# An Antibody Against a Bacterial Hpt Domain, Step by Step

The target was the Hpt domain-containing protein from Sulfurimonas, possibly only one domain of it. Hpt domains typically relay phosphate groups in bacterial signalling.

Target sequence: MNYLINLKDIADELDFDVEDVEMIMDSFMEESKSNLKQLKIAVESNDIEQITQSSHAIKGSASNILLNDITSAAKEIEDNTREGNSIDYMGKYIKLEKLLQGLIDEE

We began with an antibody Fv, a heavy-chain and a light-chain variable domain, each numbered sequentially.

Starting design, heavy chain then light chain: VH: EVQLQQSGPELVKPGASVKMSCKASGYIFKYATMNWVKQSHGKSLEWIGRIRLFDDKTFYNQKFKGKATLTVDKSSRTAHMELRSLTSADSALYFCVRREGYSGSLEYYWGQGTTVTVSS VL: DILLTQSPAILSVSPGERVSFSCRASQSISKYLHWYQQRTNGSPRLVIKYASTLVSGIPSRFSGSGSGTDFTLSINSVESEDIADYYCQQSDDRPRTFGGGTKLEIK

This is the structural model for those sequences.
Amino acid sequence: MNYLINLKDIADELDFDVEDVEMIMDSFMEESKSNLKQLKIAVESNDIEQITQSSHAIKGSASNILLNDITSAAKEIEDNTREGNSIDYMGKYIKLEKLLQGLIDEE
Amino acid sequence: EVQLQQSGPELVKPGASVKMSCKASGYIFKYATMNWVKQSHGKSLEWIGRIRLFDDKTFYNQKFKGKATLTVDKSSRTAHMELRSLTSADSALYFCVRREGYSGSLEYYWGQGTTVTVSS
Amino acid sequence: DILLTQSPAILSVSPGERVSFSCRASQSISKYLHWYQQRTNGSPRLVIKYASTLVSGIPSRFSGSGSGTDFTLSINSVESEDIADYYCQQSDDRPRTFGGGTKLEIK
Repeated sequence: MNYLINLKDIADELDFDVEDVEMIMDSFMEESKSNLKQLKIAVESNDIEQITQSSHAIKGSASNILLNDITSAAKEIEDNTREGNSIDYMGKYIKLEKLLQGLIDEE
Repeated sequence: EVQLQQSGPELVKPGASVKMSCKASGYIFKYATMNWVKQSHGKSLEWIGRIRLFDDKTFYNQKFKGKATLTVDKSSRTAHMELRSLTSADSALYFCVRREGYSGSLEYYWGQGTTVTVSS
Repeated sequence: DILLTQSPAILSVSPGERVSFSCRASQSISKYLHWYQQRTNGSPRLVIKYASTLVSGIPSRFSGSGSGTDFTLSINSVESEDIADYYCQQSDDRPRTFGGGTKLEIK
């Protein structure tokens, strides 16, 4: 995949080669597509427990590769479900989806 | 919170080997690495190498290839550095340095250092 | 290996003065320059990363600037707790290398 973010910054922080980071990013994107699908279904069905679990998974994998904006967006969803708050979860899902799409050049 | 506890000072003879340890406490970040830094008399700092806890892959500064060997024991959460064929030039303070992340922010944690003295 | 030259070797200033530390790289290292503080008998601690990013928990009187080959660490009002050795370190290429250090003294 062609990434729009600077993989050298992530590689420097993790003390990895850029090639290693690219492999991890590819795996993260595949995993995140699956977790986003589960999150959307959970939001549409108002399954609070599954919203928590899907957002937690995205937060965990994003934080491991230092994707701060995605980590924060997923954390916001997770924290609100754990606190019992009624918020626009579909709107938050859409924001998270856009952040993930913003990582790649789809050309 | 991550803390790094290094093994105590070593007094050794020329030609011997020494193996020092660095034990991590607290949460282990999935992609954590352990780095090692030498601080020589006169305060100069040199990066020796690092080992990735994820896959045990190492990178060594060419200056330290053949001198230093980095290993990790995941069950005890302890990293080791062995220095071999010691000379007086190896007398120094050796730090382990761990890179950890919480909530997408990476922090650097340094051990207290292990002093190695190679007697003449 | 990328050589980092720090100057001066010793800075001697009065409390409350602004002080600047210089680090010059033997080739362009982009933004991949970091600053460490080491107090007597202490371990180094990171104060500035990526030339200008203040590390969490470091007082806001510390700042960094520069890119390419010429980098500066500044303390805008020196306090007694700032007495230490200061090192620059580059991560643009392996092996990672350190400058020779600048000692900060208070008159």

Everything here, poses and changes in binding alike, was computed; nothing was measured.

In the starting model, the binder sat across helices and a loop of the target. Heavy-chain Phe29, Lys30 and Tyr31 in CDR-H1 leaned on the target's Asn64, with Phe29 also touching Leu14, and Tyr31 touching Phe16 and Ile24. In CDR-H2, Arg50 met the target's Asp15, while Arg52 and Lys57 paired with Asp20. CDR-H3 lay along Asp12, Glu13, Leu66 and Asn68. The light chain covered Lys8, Asp9, Asp12, Glu13, Asp15 and Asp17, largely through Lys31, Tyr32, Lys49, Tyr50, Arg94 and Arg96.

Step 1. The first mutations were heavy-chain Arg99Ile + Ser103Asn, both in CDR-H3. Predicted affinity fell sharply, so the starting design stayed the current lead. Arg99 had hydrogen-bonded to the backbone of the target's Asp12 and Glu13 and rested against Glu13 and Asp15; Ser103 had only grazed the target. The new model gave no reliable placement for either replacement. Isoleucine cannot form those side-chain hydrogen bonds, though the pairing hides which mutation did the harm.

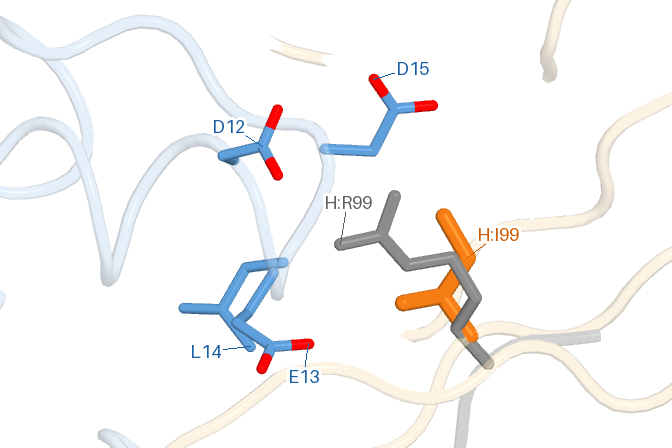
Heavy-chain Arg99Ile, laid onto the earlier pose, near target Asp12, Glu13, Leu14 and Asp15, with the old side chain gray, the new one orange and the target's residues blue. Here and below, any dashes link polar atoms that lie close in one sampled model; the discussion ignores those that don't recur across predictions.

Step 2. Next came heavy-chain Asn35Gln + Arg50Asn and light-chain Asp92Gly. In silico this ranked about level with the current lead, which was kept. Arg50 had held the target's Asp15 by a salt bridge and a hydrogen bond to its backbone; Asn50 kept a hydrogen bond to Asp15, and Gln35 added another. In CDR-L3, residue 92 lost its backbone hydrogen bond to the target's Lys8. The new polar contacts may have offset what was lost.

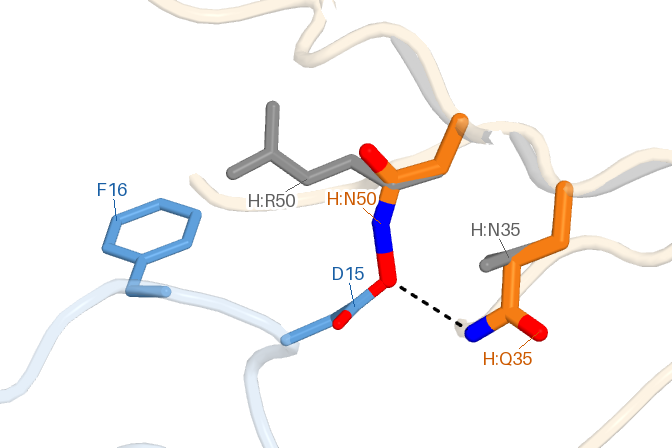
Heavy-chain Arg50Asn and Asn35Gln near target Asp15 and Phe16.

Step 3. Two CDR-L1 mutations followed, light-chain Lys31Asn + Tyr32His. The pair far underperformed the current lead in silico, and the lead did not change. Lys31 had formed a salt bridge with the target's Asp9, while Tyr32 had hydrogen-bonded to Asp9 and lain against Lys8 and Asp12. Neither new side chain could be placed dependably. Asparagine has no charge to pair with Asp9, which probably contributed.

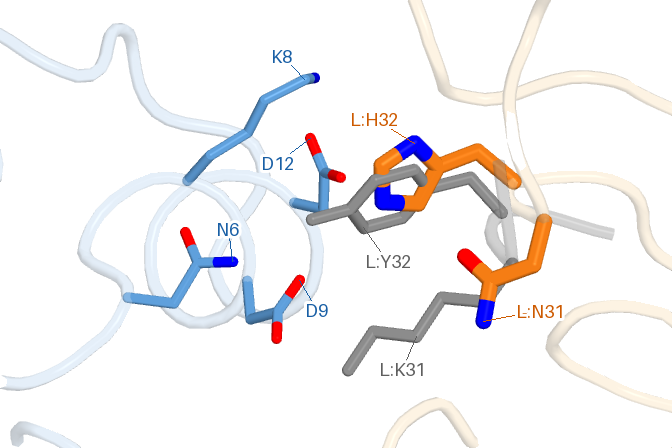
Light-chain Tyr32His and Lys31Asn near target Asn6, Lys8, Asp9 and Asp12.

Step 4. This step joined heavy-chain Tyr31Val + Ser103Thr with light-chain Arg94Ser. It ranked worse than the current lead, which carried on. Tyr31 had covered the target's Phe16, Ile24 and Asn64, and Arg94, in CDR-L3, had bridged to Asp15 and Asp17. Ser103 had made only slight contact. The modelled pose was too uncertain to show what replaced them, but serine's lack of charge beside two aspartates is a plausible part of the loss.

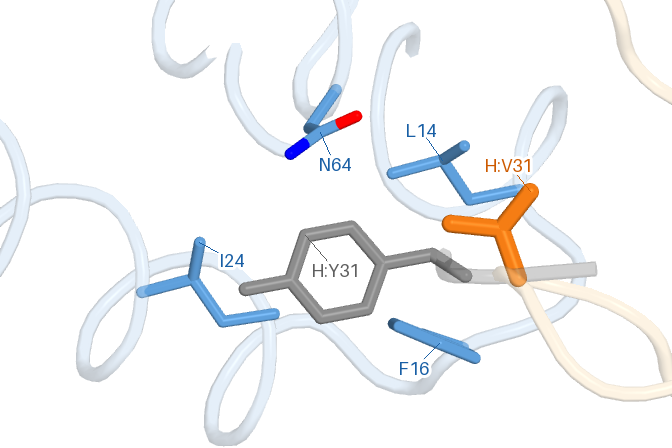
Heavy-chain Tyr31Val near target Leu14, Phe16, Ile24 and Asn64.

Step 5. Heavy-chain Gly104Ser was combined with light-chain Lys31Glu + Tyr50Asp. Predicted binding was much weaker, and the current lead held its place. Gly104 had used its backbone to hydrogen-bond the target's Asn68; Lys31 had paired with Asp9; Tyr50, in CDR-L2, had touched Asp12 and Glu13 and hydrogen-bonded to Asp12. None of the replacements had a trustworthy position. The two new acids would have faced acidic target residues, so repulsion is a likely contributor.

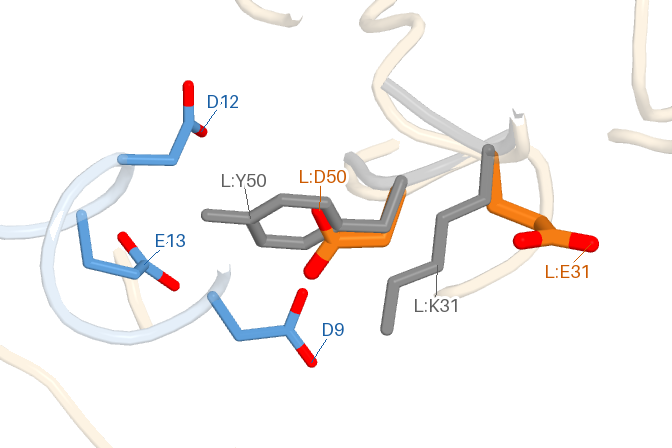
Light-chain Tyr50Asp and Lys31Glu, laid onto the earlier pose, near target Asp9, Asp12 and Glu13.

Step 6. Heavy-chain Phe29Asn + Tyr31Val changed two aromatic residues in CDR-H1. The result ranked far worse, leaving the current lead in place. Phe29 had rested on the target's Leu14 and Asn64, and Tyr31 on Phe16, Ile24 and Asn64. The new contacts could not be resolved with confidence. Trading aromatic surface for a small polar and a small aliphatic side chain probably cost contact here, though the two effects cannot be separated.

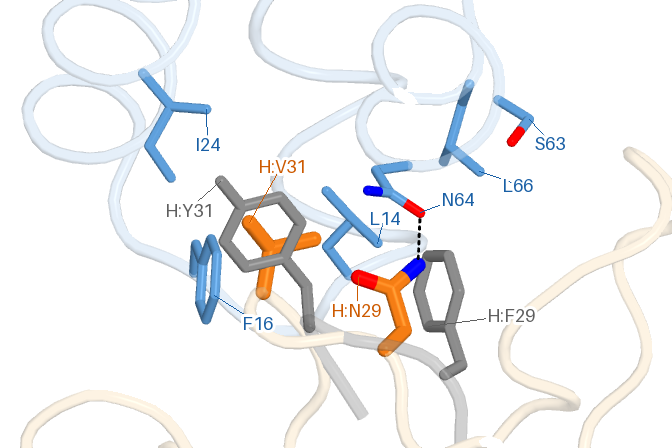
Heavy-chain Tyr31Val and Phe29Asn near target Leu14, Phe16, Ile24, Ser63, Asn64 and Leu66.

Step 7. Three heavy-chain mutations came together: Tyr31Phe + Arg52Phe + Leu106Ala. Predicted affinity dropped by a large margin, and the current lead was retained. Tyr31 had covered Phe16, Ile24 and Asn64 on the target; Arg52 had touched Phe16 and paired with Asp20; Leu106, in CDR-H3, had lain against Glu13 and Leu66. The variant's pose was unreliable. Phenylalanine at 52 could not replace the charge pairing with Asp20, one likely cost among three changes.

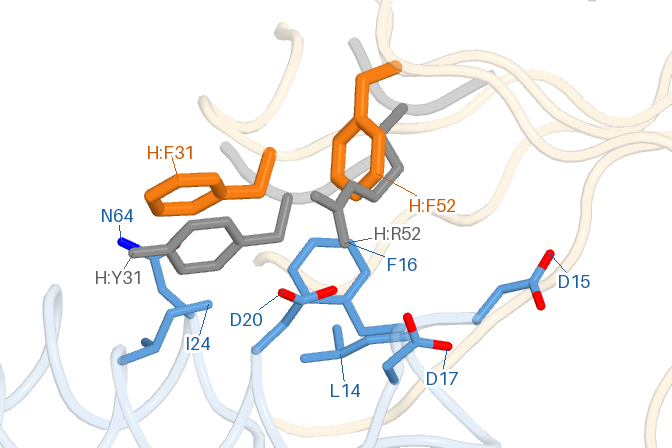
Heavy-chain Tyr31Phe and Arg52Phe, laid onto the earlier pose, near target Leu14, Asp15, Phe16, Asp17, Asp20, Ile24 and Asn64.

Step 8. Heavy-chain Thr33Pro was paired with light-chain Tyr32Asp. In silico the design fell far behind the current lead, which remained the reference. Thr33 had made only marginal contact with the target's Leu14, Asp15 and Phe16, whereas Tyr32 had hydrogen-bonded to Asp9 and covered Lys8 and Asp12. Neither substitute settled into a dependable pose. An aspartate near Asp9 and Asp12 would probably be repelled, but proline's share is unknown.

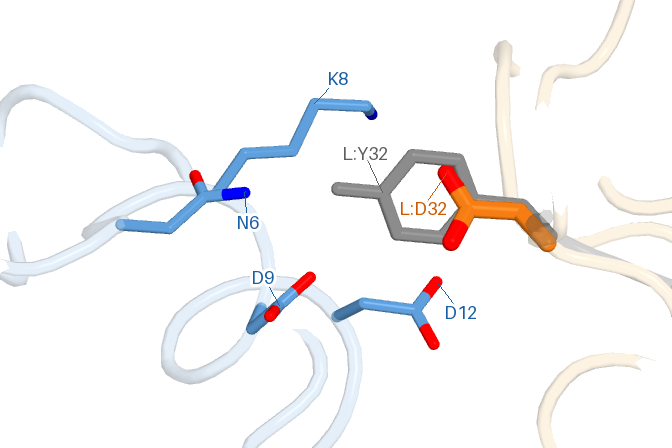
Light-chain Tyr32Asp, laid onto the earlier pose, near target Asn6, Lys8, Asp9 and Asp12.

Step 9. Heavy-chain Arg50Leu and light-chain Ser91Asp were tried together. They ranked far worse, so nothing was carried forward. Arg50 had gripped the target's Asp15, and Ser91, in CDR-L3, had hydrogen-bonded to Asp12. The new arrangement was not confidently modelled. Because uncharged Asn50 had held level in step 2, losing the charge at 50 may not be the whole story; a new acid at 91, beside Asp12, is a reasonable suspect.

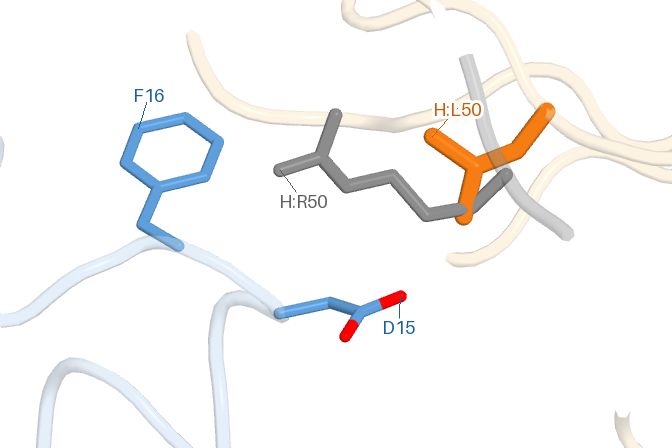
Heavy-chain Arg50Leu near target Asp15 and Phe16.

Step 10. Here the set was heavy-chain Lys30Asn + Arg50Glu with light-chain Ser91Tyr. Predicted binding was far weaker than the current lead's, and the lead stood. Lys30 had lain on the target's Asn64, Arg50 had paired with Asp15, and Ser91 had hydrogen-bonded to Asp12. No replacement could be positioned reliably. Glutamate at 50 reverses the charge facing Asp15, which likely hurt, though the much larger Tyr91 may have mattered too.

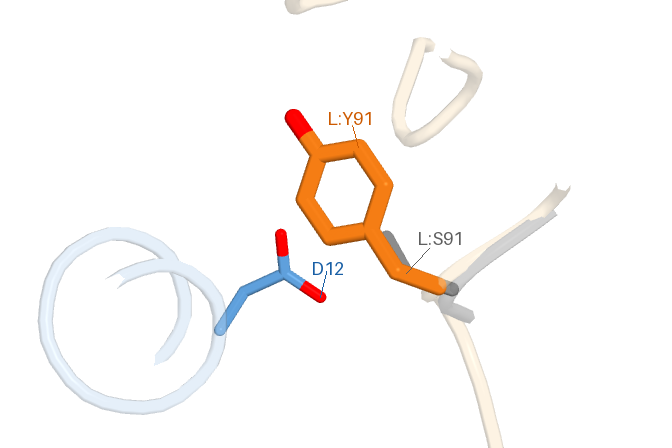
Light-chain Ser91Tyr, laid onto the earlier pose, near target Asp12.

Step 11. Heavy-chain Phe29Tyr went in with light-chain Tyr32Ser. The pair strongly underperformed the current lead in silico, which was therefore kept. Phe29 had touched the target's Leu14 and Asn64; Tyr32 had covered Lys8 and Asp12 and hydrogen-bonded to Asp9. The model could not place either new residue with confidence. Serine is much smaller than tyrosine and lacks its ring, so lost light-chain contact is the likelier problem, but Phe29Tyr was not tested alone.

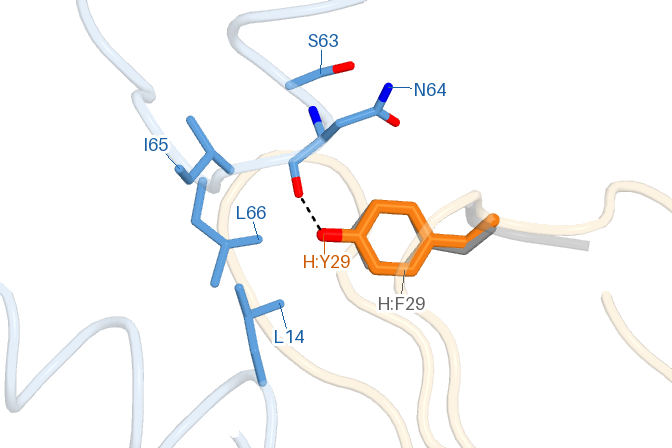
Heavy-chain Phe29Tyr near target Leu14, Ser63, Asn64, Ile65 and Leu66.

Step 12. Heavy-chain Phe29Tyr returned, now with heavy-chain Asn35Arg. This design outperformed the current lead in silico and replaced it, carrying both mutations forward. Tyr29 kept only a light touch on the target's Asn64, losing Phe29's contact with Leu14. At 35, where asparagine had merely brushed Asp15, arginine lay against it and formed a salt bridge, while neighbouring Arg50 gave up its own. The added positive charge near Asp15 probably helped, though the pair was not separated.

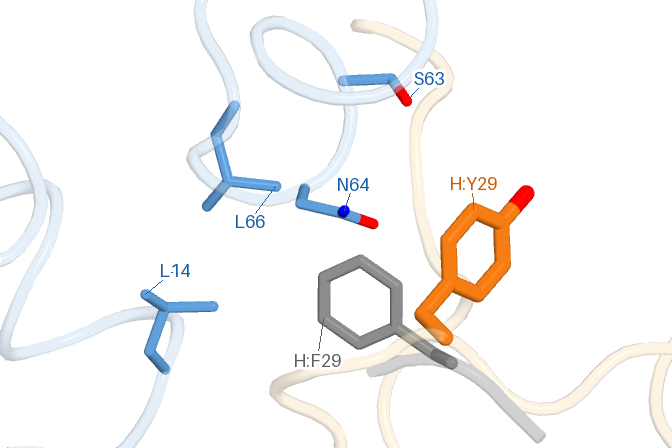
Heavy-chain Phe29Tyr near target Leu14, Ser63, Asn64 and Leu66.

Step 13. To the new lead were added heavy-chain Lys57Tyr and light-chain Ser91Asp. Predicted affinity fell a long way, and the step 12 design stayed in front. Lys57, in CDR-H2, had been pairing with both Asp17 and Asp20 on the target, and Ser91 had hydrogen-bonded to Asp12. Neither replacement had a firm modelled position. Tyrosine cannot supply lysine's charge, and Asp91 adds an acid near Asp12; both may have contributed.

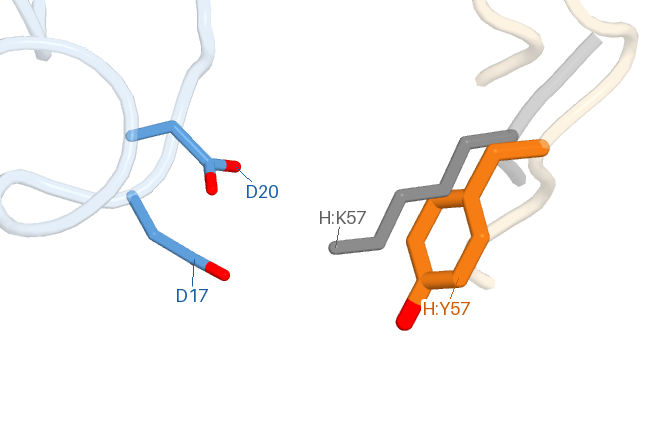
Heavy-chain Lys57Tyr, laid onto the earlier pose, near target Asp17 and Asp20.

Step 14. Three CDR-H3 mutations followed in the heavy chain: Gly101Asn + Leu106Ile + Tyr108Asp. The combination ranked better and became the current lead. Asn101 gained a side-chain hydrogen bond to the backbone of the target's Ser63. Ile106 touched Leu14 and Leu66 as well as Glu13, and Gly104's backbone bonded to Asn68. Asp108 lost Tyr108's faint contact with Asp12 and Glu13, and some contacts by Arg99 and light-chain Arg96 also went. The gains around Ser63 and the leucines plausibly outweighed these losses.

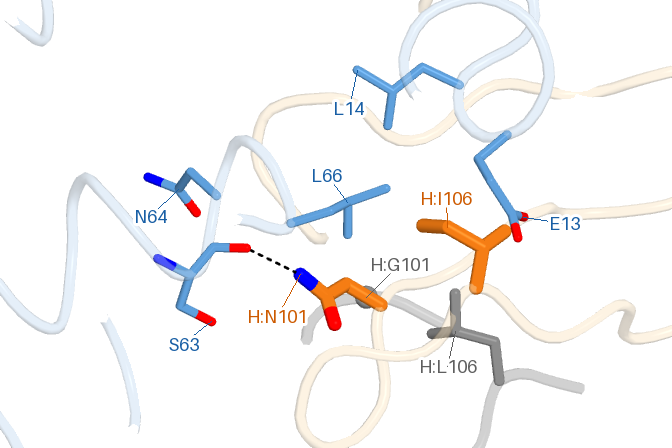
Heavy-chain Leu106Ile and Gly101Asn, with the old binder laid onto the new pose, near target Glu13, Leu14, Ser63, Asn64 and Leu66.

Step 15. Heavy-chain Asn101Arg was joined to light-chain Arg94Ile. It ranked worse, and the step 14 design remained the current lead. Arg101 still reached the target's Ser63, now hydrogen-bonding to the residue and lying against it. Ile94, however, had no stable contact where Arg94 had engaged Asp15 and Asp17, and heavy-chain Lys57 also lost its pairing with Asp17. Losing positive charge beside these aspartates probably outweighed the contact at Ser63.

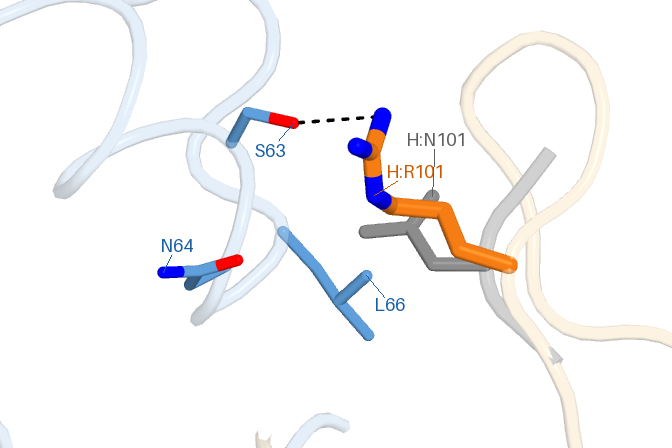
Heavy-chain Asn101Arg near target Ser63, Asn64 and Leu66.

Step 16. Heavy-chain Arg99Gly + Tyr102Ile again changed CDR-H3. Predicted binding was stronger, and both mutations were carried forward. Arg99 had paired with the target's Glu13 and bonded to its backbone; Gly99 made no lasting contact, and residue 102 had none before or after. Elsewhere, Tyr31 gained Leu14, Ile106 gained a backbone hydrogen bond to Glu13, and light-chain Arg96 bonded to Asp12's backbone. Those gains may have compensated, but the contacts do not show why removing Arg99 helped here when step 1 failed.

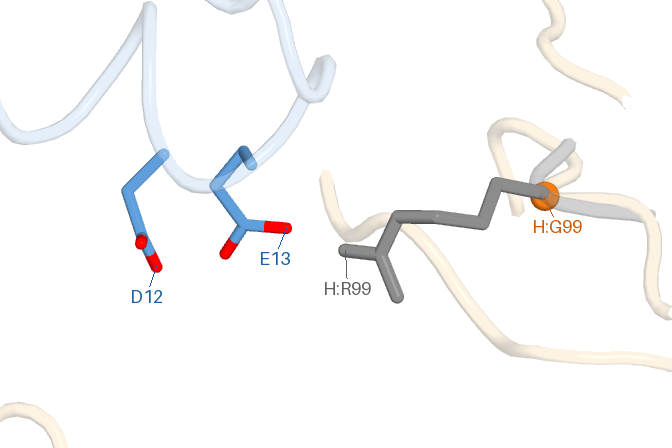
Heavy-chain Arg99Gly near target Asp12 and Glu13.

The step 16 design was the overall best, ranking far better than the start in silico. It carried seven heavy-chain mutations, Phe29Tyr, Asn35Arg, Arg99Gly, Gly101Asn, Tyr102Ile, Leu106Ile and Tyr108Asp, and an unchanged light chain.

Best design, heavy chain then light chain: VH: EVQLQQSGPELVKPGASVKMSCKASGYIYKYATMRWVKQSHGKSLEWIGRIRLFDDKTFYNQKFKGKATLTVDKSSRTAHMELRSLTSADSALYFCVRGENISGSIEDYWGQGTTVTVSS VL: DILLTQSPAILSVSPGERVSFSCRASQSISKYLHWYQQRTNGSPRLVIKYASTLVSGIPSRFSGSGSGTDFTLSINSVESEDIADYYCQQSDDRPRTFGGGTKLEIK

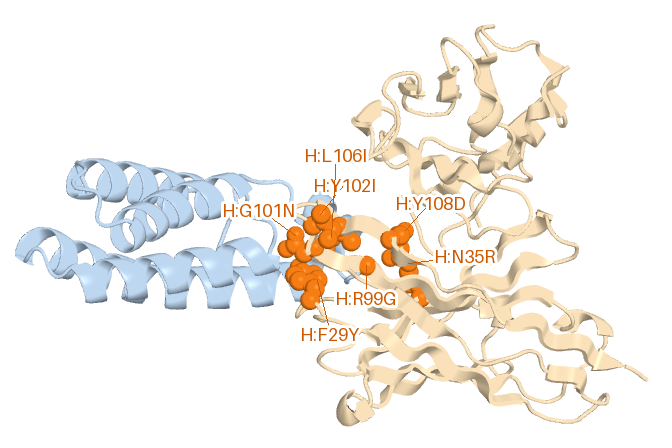
The whole final complex, with the target pale blue, the binder pale orange, and the side chains that differ from the start shown as orange spheres.

What, then, did this target want? The predictions favored positive charge facing its acidic surface: heavy-chain Arg35 near Asp15, Arg52 and Lys57 near Asp20, and light-chain Lys31 near Asp9 and Arg94 near Asp15 and Asp17. Heavy-chain position 50 looked more flexible, since asparagine held level in company, while leucine and glutamate sat in failed combinations. Light-chain Lys49 and Arg96 made similar pairings but were never mutated.

Around Leu14, Phe16, Ile24 and Leu66, the predictions favored heavy-chain Tyr31 and a branched aliphatic residue at 106. Tyrosine at 29 was compatible with success, as was asparagine at 101, reaching Ser63. On the light chain, Tyr32, Tyr50 and the small, polar Ser91 were best left alone: every design that changed them ranked far worse, though always alongside other mutations.

The clearest caution was against adding acids where the binder meets Asp9, Asp12, Glu13 or Asp15. It is not absolute, because Asp108 arrived in a winning set, without steady contact. Position 99 carries a caution too: a visible contact is not proof of its value, and a mutation's effect may depend on the design around it.